Tuning a nanobody against a Bacillaceae flavoprotein

The target was a flavoprotein from Bacillaceae, possibly just one domain of it.

Target sequence: MDNQPFRSALEAFLLAWENSSLRELETFISTDYQAREVRAGDIDAFGYEESVEGWKQGFTFVKEQQAEWEIRKLSVIPLKEDETMAILYATIVLDGKPMETGNMFFNTFKKREEGWKLVRSYIETGVAGGS

Starting nanobody, numbered sequentially along the chain: EVQLVESGGGVVQPGGSLRLSCAASGFNFLLLDMYWYRQAAGIERELIASIDVKGNADYVDSVKGRFTISRDNSENTMYLQMNSLRAEDTGLYYCTAIELNVFPGRPKNYEYWGQGTLVTVSS

Computed backbone of the complex, before any changes:
């Protein structure tokens, strides 16, 4: 029985993101997903349903503006046998120019019977894109 | 870190013109829906003009045809051109913004306010 390596699963997740494919992207999000997002003096906690709506809002914006996602893989960190963290930086490129800031994602994926699923995120917003 | 700063207020005669500016710093400016509010003495703040991320503008009836909202994305600045000013346009003018949360996260938008710039229309 073949198991897909985490890196292949991560590449499929990133491809869905880069293509703004909500239907494909949703298949990677676990229904017990939990996240925390940090923004200037505020910390929000949210789950699966708000996450899907957030992805929808972002994908709609990128499609309507004819923009592109720019996503960098910063690190992949095995946490335990069935959990791996991917650290990603993402921004939007509009008219050939990346936005001044983007988000840094600390995404934990868990190995399930149906494949690797995103189960937890910690998100830093307003992160400068290059130094 | 994030900041909205208004400028261009002042004293002007009835029938005159002023141009207000709102400089936005620390934002992804292309994610801002932006607004002008005004507050006259003894009155609650009122929305007078808006401009969304796509550049679509809207106005309340009392300023239509006299005021023009615009944005310059290369300068991270919103403007309000005010023509044919009247005494009832006197007030404190606020720049406000709602920053759209378009990155994968909660679709919670964030509201910001400037400090205001005073416009006085008097003879």
């Amino acid at each position: 029985m073949d198991n897909q390596p985490f890196r292949s699963a991560l590449e499929a997740f990133l491809l869905a993101w880069e293509n703004s494919s909500l239907r494909e992207l949703e298949t990677f999000i676990s229904t017990d997903y939990q996240a925390r997002e940090v923004r200037a003096g505020d910390i929000d906690a949210f789950g699966y349903e708000e996450s899907v709506e957030g992805w929808k809002q972002g994908f709609t914006f990128v499609k309507e503006q004819q923009a592109e996602w720019e996503i960098r893989k910063l690190s992949v960190i095995p946490l335990k046998e069935d959990e791996t963290m991917a650290i990603l930086y993402a921004t939007i490129v509009l008219d050939g120019k990346p936005m001044e800031t983007g988000n840094m994602f600390f995404n934990t994926f868990k190995k399930r019977e149906e494949g690797w699923k995103l189960v937890r995120s910690y998100i830093e917003t307003g992160v400068a894109g290059g130094s | 870190e994030v900041q909205l700063v208004e400028s261009g207020g002042g004293v002007v005669q009835p029938g005159g013109s002023l141009r207000l500016s709102c400089a936005a710093s620390g934002f992804n400016f292309l994610l801002l829906d932006m607004y002008w509010y005004r507050q006259a003495a003894g009155i609650e703040r009122e929305l007078i003009a808006s401009i969304d991320v796509k550049g679509n503008a809207d106005y309340v009836d009392s300023v239509k045809g006299r005021f023009t909202i615009s944005r310059d994305n290369s300068e991270n600045t919103m403007y309000l051109q005010m023509n044919s000013l009247r005494a009832e346009d006197t007030g404190l003018y606020y720049c406000t913004a709602i920053e759209l949360n378009v990155f994968p996260g909660r679709p919670k938008n964030y509201e910001y306010w400037g400090q205001g710039t005073l416009v006085t229309v008097s003879s």

All structures and binding outcomes here were predicted by computer rather than measured.

The first candidate carried L31->N + V102->I, and predicted binding was far weaker than for the starting nanobody, which remained the reference. L31 had rested against target F61 and M99, and V102 against target F61 and I92. Placing a polar amide or a larger side chain on this greasy surface may have hurt, but the candidate could not be positioned reliably enough to tell.

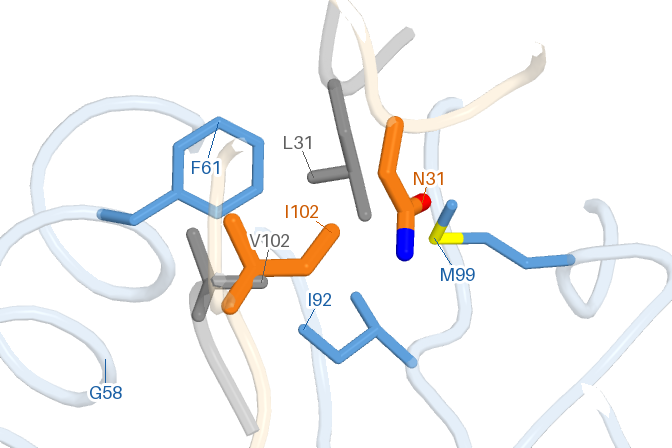
L31->N + V102->I near target G58, F61, I92 and M99, with old side chains gray, new ones orange and target residues blue. Here and below, any dashes link polar atoms that lie close in one sampled model; the description keeps to bonds found in a majority of the models.

K108->G left predicted binding about the same. The lysine had only grazed target D44, while the glycine made a backbone hydrogen bond to target Q57. The change was not kept.

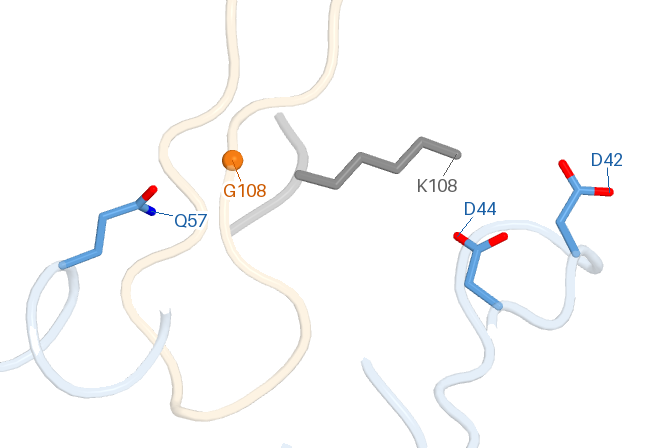
K108->G with target D42, D44 and Q57.

With A57->T + E99->D, predicted binding was essentially unchanged, and so the reference stood. Binder position 57 had no lasting contact either way. Aspartate preserved the salt bridge to target R39, suggesting that either acid could reach it.

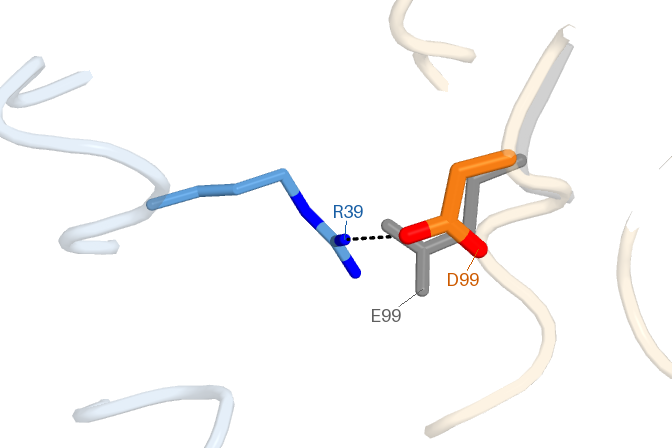
E99->D beside target R39.

L30->G + N109->D made little difference to predicted binding and was set aside. Glycine gave up the leucine's packing against target L94, and D109 lost a faint contact with target Q57. Elsewhere, binder F103 and R106 gained packing against target A90 and E50 respectively, while R106 lost its backbone hydrogen bond to target E37.

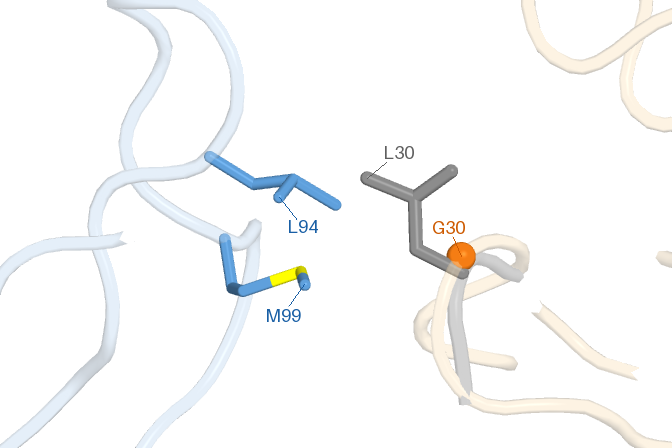
L30->G near target L94 and M99.

L30->G alone also left predicted binding level and was not adopted. Glycine merely brushed target F61, L94 and M99, and binder R106 traded its backbone bond to target E37 for a salt bridge with target E50. The leucine's packing appeared dispensable.

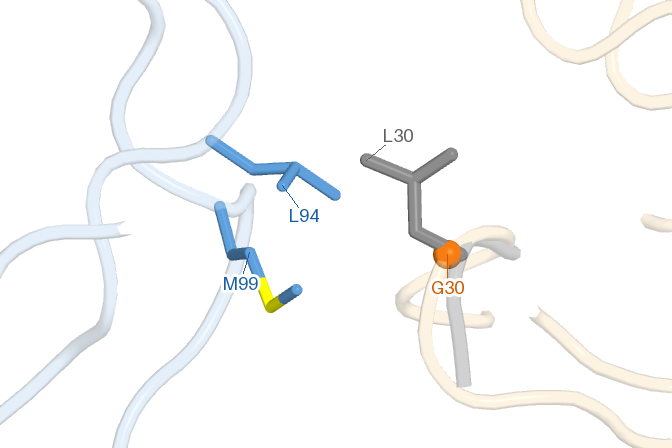
The single change L30->G, with target L94 and M99.

R106->K gave stronger predicted binding and became the reference. Both residues lay against target D44 and F46 and bonded through their backbone to target E37. Lysine shifted the salt bridge from target D44 to E50 and added a hydrogen bond to the backbone of target A45. Its compact charged tip may have fitted this acidic patch better in this particular design.

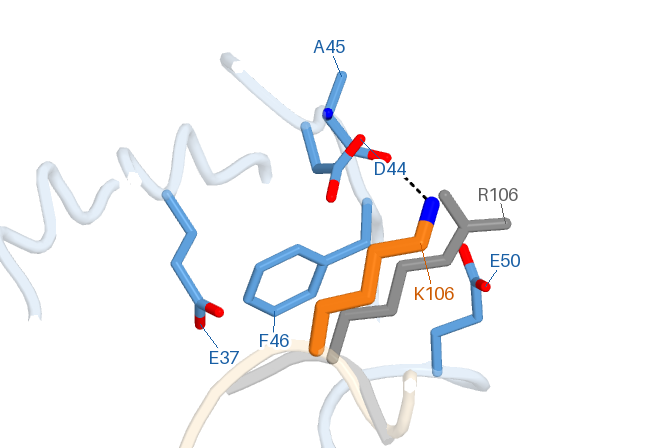
R106->K among target E37, D44, A45, F46 and E50.

Next came G105->N, which weakened predicted binding and was dropped. Glycine had lightly touched target E37, F46, E50, G54 and I123. Asparagine pressed against target E37 and hydrogen-bonded to it and to target N103, but binder K106 lost its backbone bond to that glutamate. The loop may have needed glycine's small size or backbone freedom more than extra hydrogen bonds.

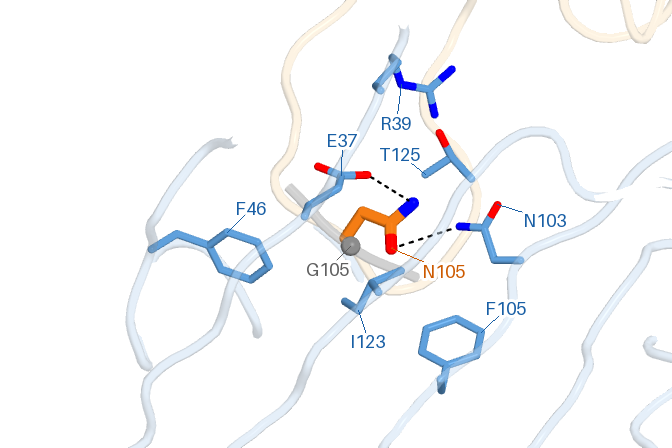
G105->N with target E37, R39, F46, N103, F105, I123 and T125.

For L31->I + Y110->M, predicted binding was stronger, and both changes entered the reference. Isoleucine kept the contacts with target F61 and M99. Methionine still lay along target R39, though without the tyrosine's hydrogen bond to target D44. Binder V53 now met target F61, while target R39 gained a backbone hydrogen bond from binder E99 and packing from binder N101. The loops may have settled more snugly, but neither change could be credited alone.

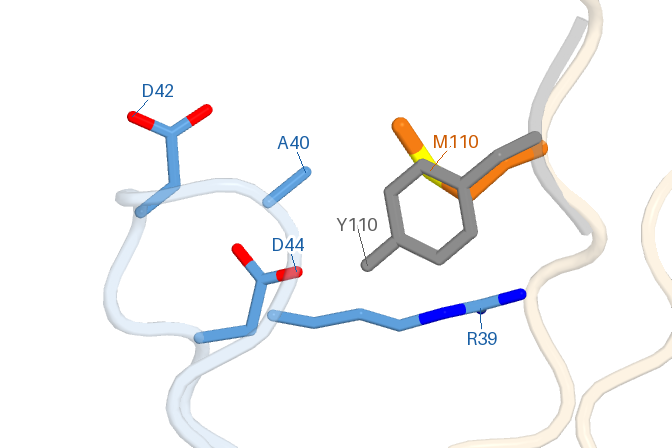
Y110->M near target R39, A40, D42 and D44.

L30->G + V53->T strengthened predicted binding further, and the pair was carried forward. Glycine loosened the packing against target L94 and M99. Threonine, shaped much like valine but bearing a hydroxyl, stayed against target F61 and added side-chain and backbone hydrogen bonds to target Q65. Since L30->G had been neutral earlier, those bonds were a plausible explanation, although V53->T was never tried alone.

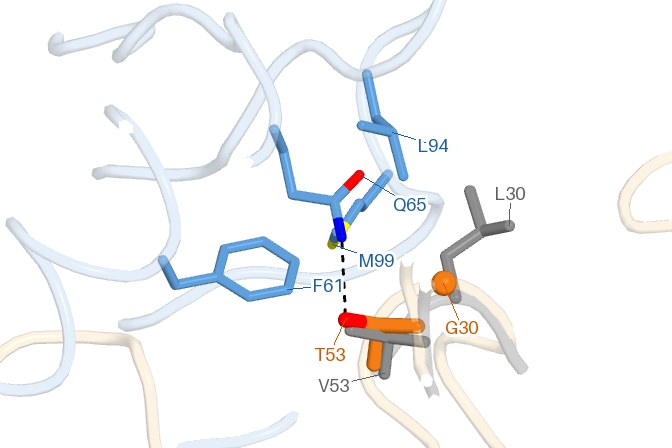
L30->G + V53->T with target F61, Q65, L94 and M99.

P104->I + P107->Y produced weaker predicted binding and was discarded. Isoleucine kept the proline's contacts with target W17, W55, W69 and F105, reached target F59 and made a backbone bond to target N103. Tyrosine lay against target E53 and Q57, whereas P107 had covered target E50, E53 and G54. Binder E99 and K108 lost their backbone bonds to target R39, despite new polar contacts nearby. Proline restricts the backbone, so replacing both may have disturbed the shape of CDR3.

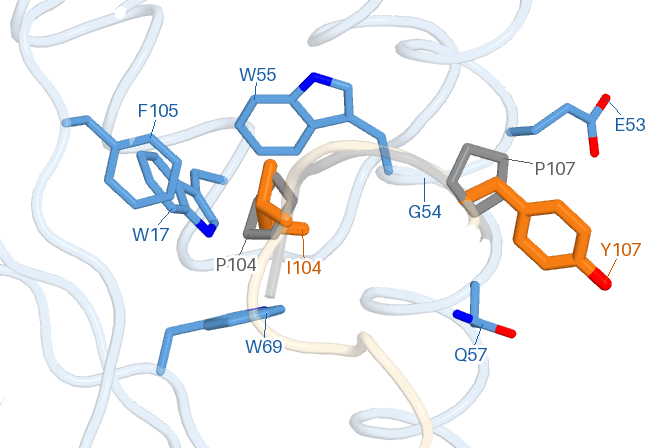
P104->I + P107->Y with target W17, E53, G54, W55, Q57, W69 and F105.

After D58->N, predicted binding was much as before, and the reference was retained. Neither residue made a sustained contact with the target, which probably explained why removing the charge mattered little.

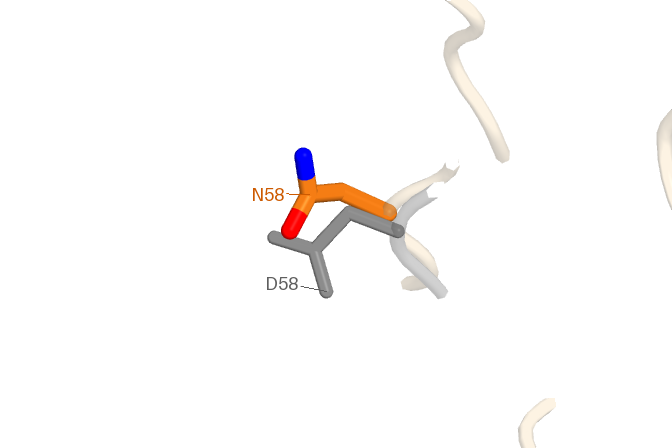
D58->N, with no target residue close enough to draw.

N28->H + L100->Y made predicted binding far weaker and was rejected. N28 had hydrogen-bonded to both the backbone and side chain of target T101, but histidine kept only the side-chain bond. Binder position 100 skimmed the target with either residue. Binder I31 also lost its packing against target M99, and binder T53 against target F61. Either larger ring might have displaced these neighboring contacts.

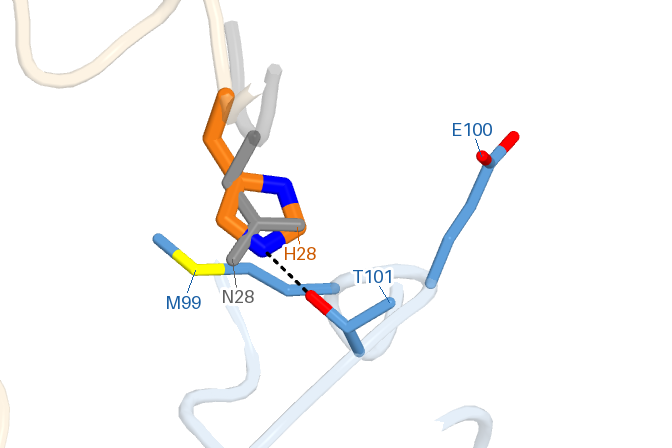
N28->H beside target M99, E100 and T101.

With N101->D, predicted binding was much weaker, so the asparagine stayed. Its amide had hydrogen-bonded to target E37, whereas aspartate, similar in size but unable to donate that bond, put a negative charge beside the glutamate. A new salt bridge to target R39 apparently could not offset the repulsion, and binder E99 lost its backbone bond to that arginine.

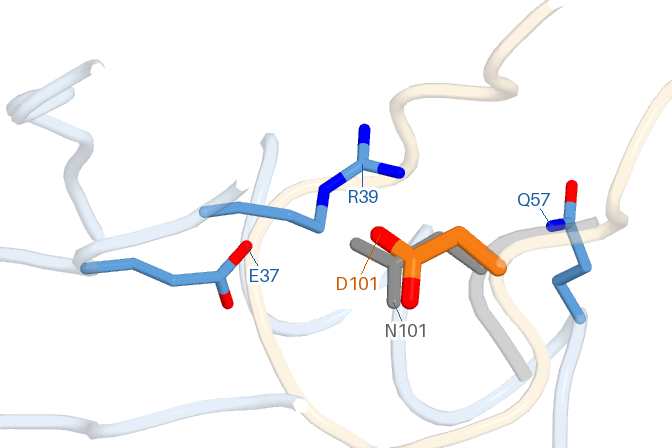
N101->D with target E37, R39 and Q57.

I31->V + K106->R held predicted binding roughly steady and was not taken up. Valine maintained the packing against target F61 and M99. In this reference, K106 simply rested against target D44 and F46, while arginine formed salt bridges with target D44 and E50 and a backbone bond to target E37. The contacts did not explain why these additions brought no net gain.

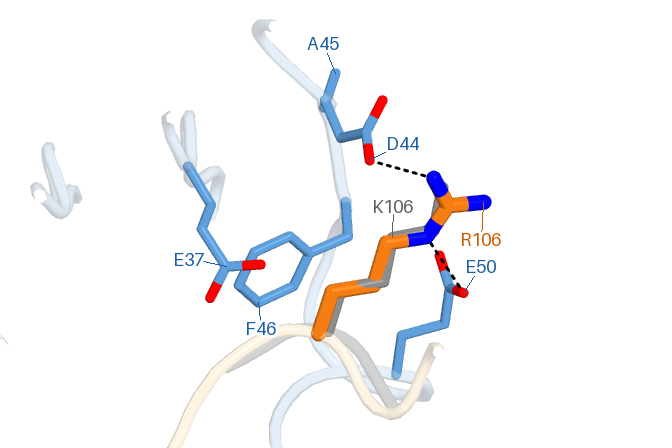
K106->R among target E37, D44, A45, F46 and E50.

T53->F + P107->G led to far weaker predicted binding, and neither was kept. Phenylalanine touched target F61 and Q65 but lost the hydrogen bonds to Q65. Glycine largely gave up the proline's contact with the target helix at E50, E53 and G54. Binder N101 switched its hydrogen bond from target E37 to R39, and binder E99 and K108 lost their backbone bonds to target R39. Lost polar contacts and a looser loop could both have contributed.

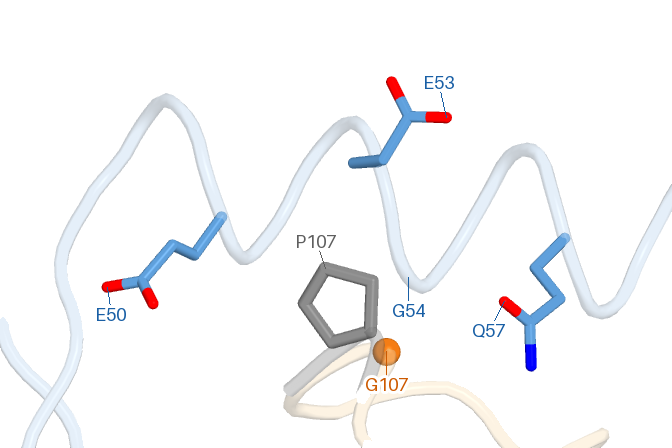
P107->G beside target E50, E53, G54 and Q57.

For K54->Y + N101->M, predicted binding was much weaker, leaving the reference in place. Tyrosine kept the lysine's contact with target E64, added a hydrogen bond to it and reached target Q65. Methionine still lay against target R39 but lost the bond to target E37, and binder E99 lost both its salt bridge and its backbone bond to target R39. Given the N101->D result, losing the amide was the likelier cause, though the tyrosine could not be ruled out.

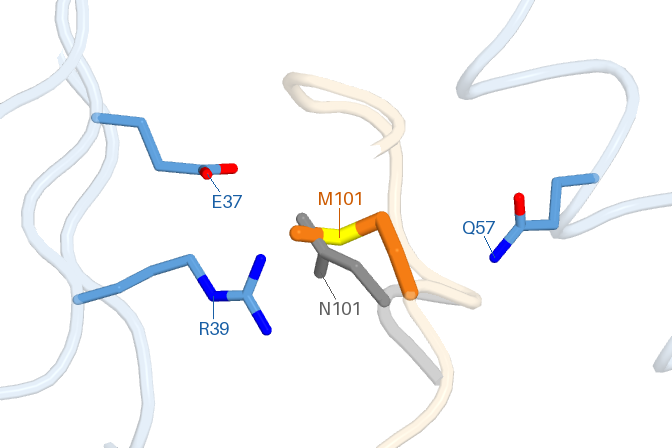
N101->M with target E37, R39 and Q57.

The best design overall combined L30->G + L31->I + V53->T + R106->K + Y110->M. Its predicted binding was far stronger than the starting nanobody's, and its interface was modelled with confidence.

Final sequence: EVQLVESGGGVVQPGGSLRLSCAASGFNFGILDMYWYRQAAGIERELIASIDTKGNADYVDSVKGRFTISRDNSENTMYLQMNSLRAEDTGLYYCTAIELNVFPGKPKNMEYWGQGTLVTVSS

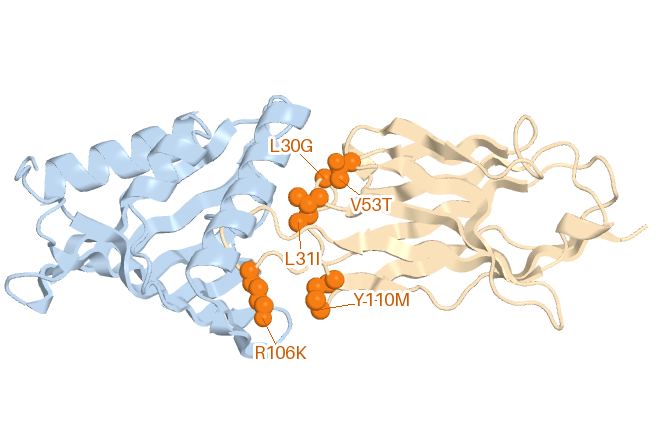
The whole final complex, with the target pale blue, the binder pale orange and side chains that differ from the start as orange spheres.

The predictions favored a binder that set hydrophobic CDR3 residues into the target: V102 against target F61 and I92, F103 against target I92 and M99, and P104 among target W17, W55, W69 and F105. Around these, they favored a neutral amide at binder 101 for target E37, an acid at binder 99 and a packing side chain such as methionine at 110 for target R39, and a positive residue at binder 106 near target D44 and E50. In the other loops, the preferred arrangement had binder N28 bonding to target T101, an aliphatic residue at binder 31 on target F61 and M99, and a small hydroxyl-bearing residue at binder 53 for target Q65. Binder positions 30, 57 and 58 tolerated the changes tried.

The predictions argued most directly against a negative charge at binder 101 and against asparagine in place of binder G105. Paired changes also cautioned against replacing the CDR3 prolines, putting a polar residue at binder 31, or adding rings at binder 28, 53 or 100.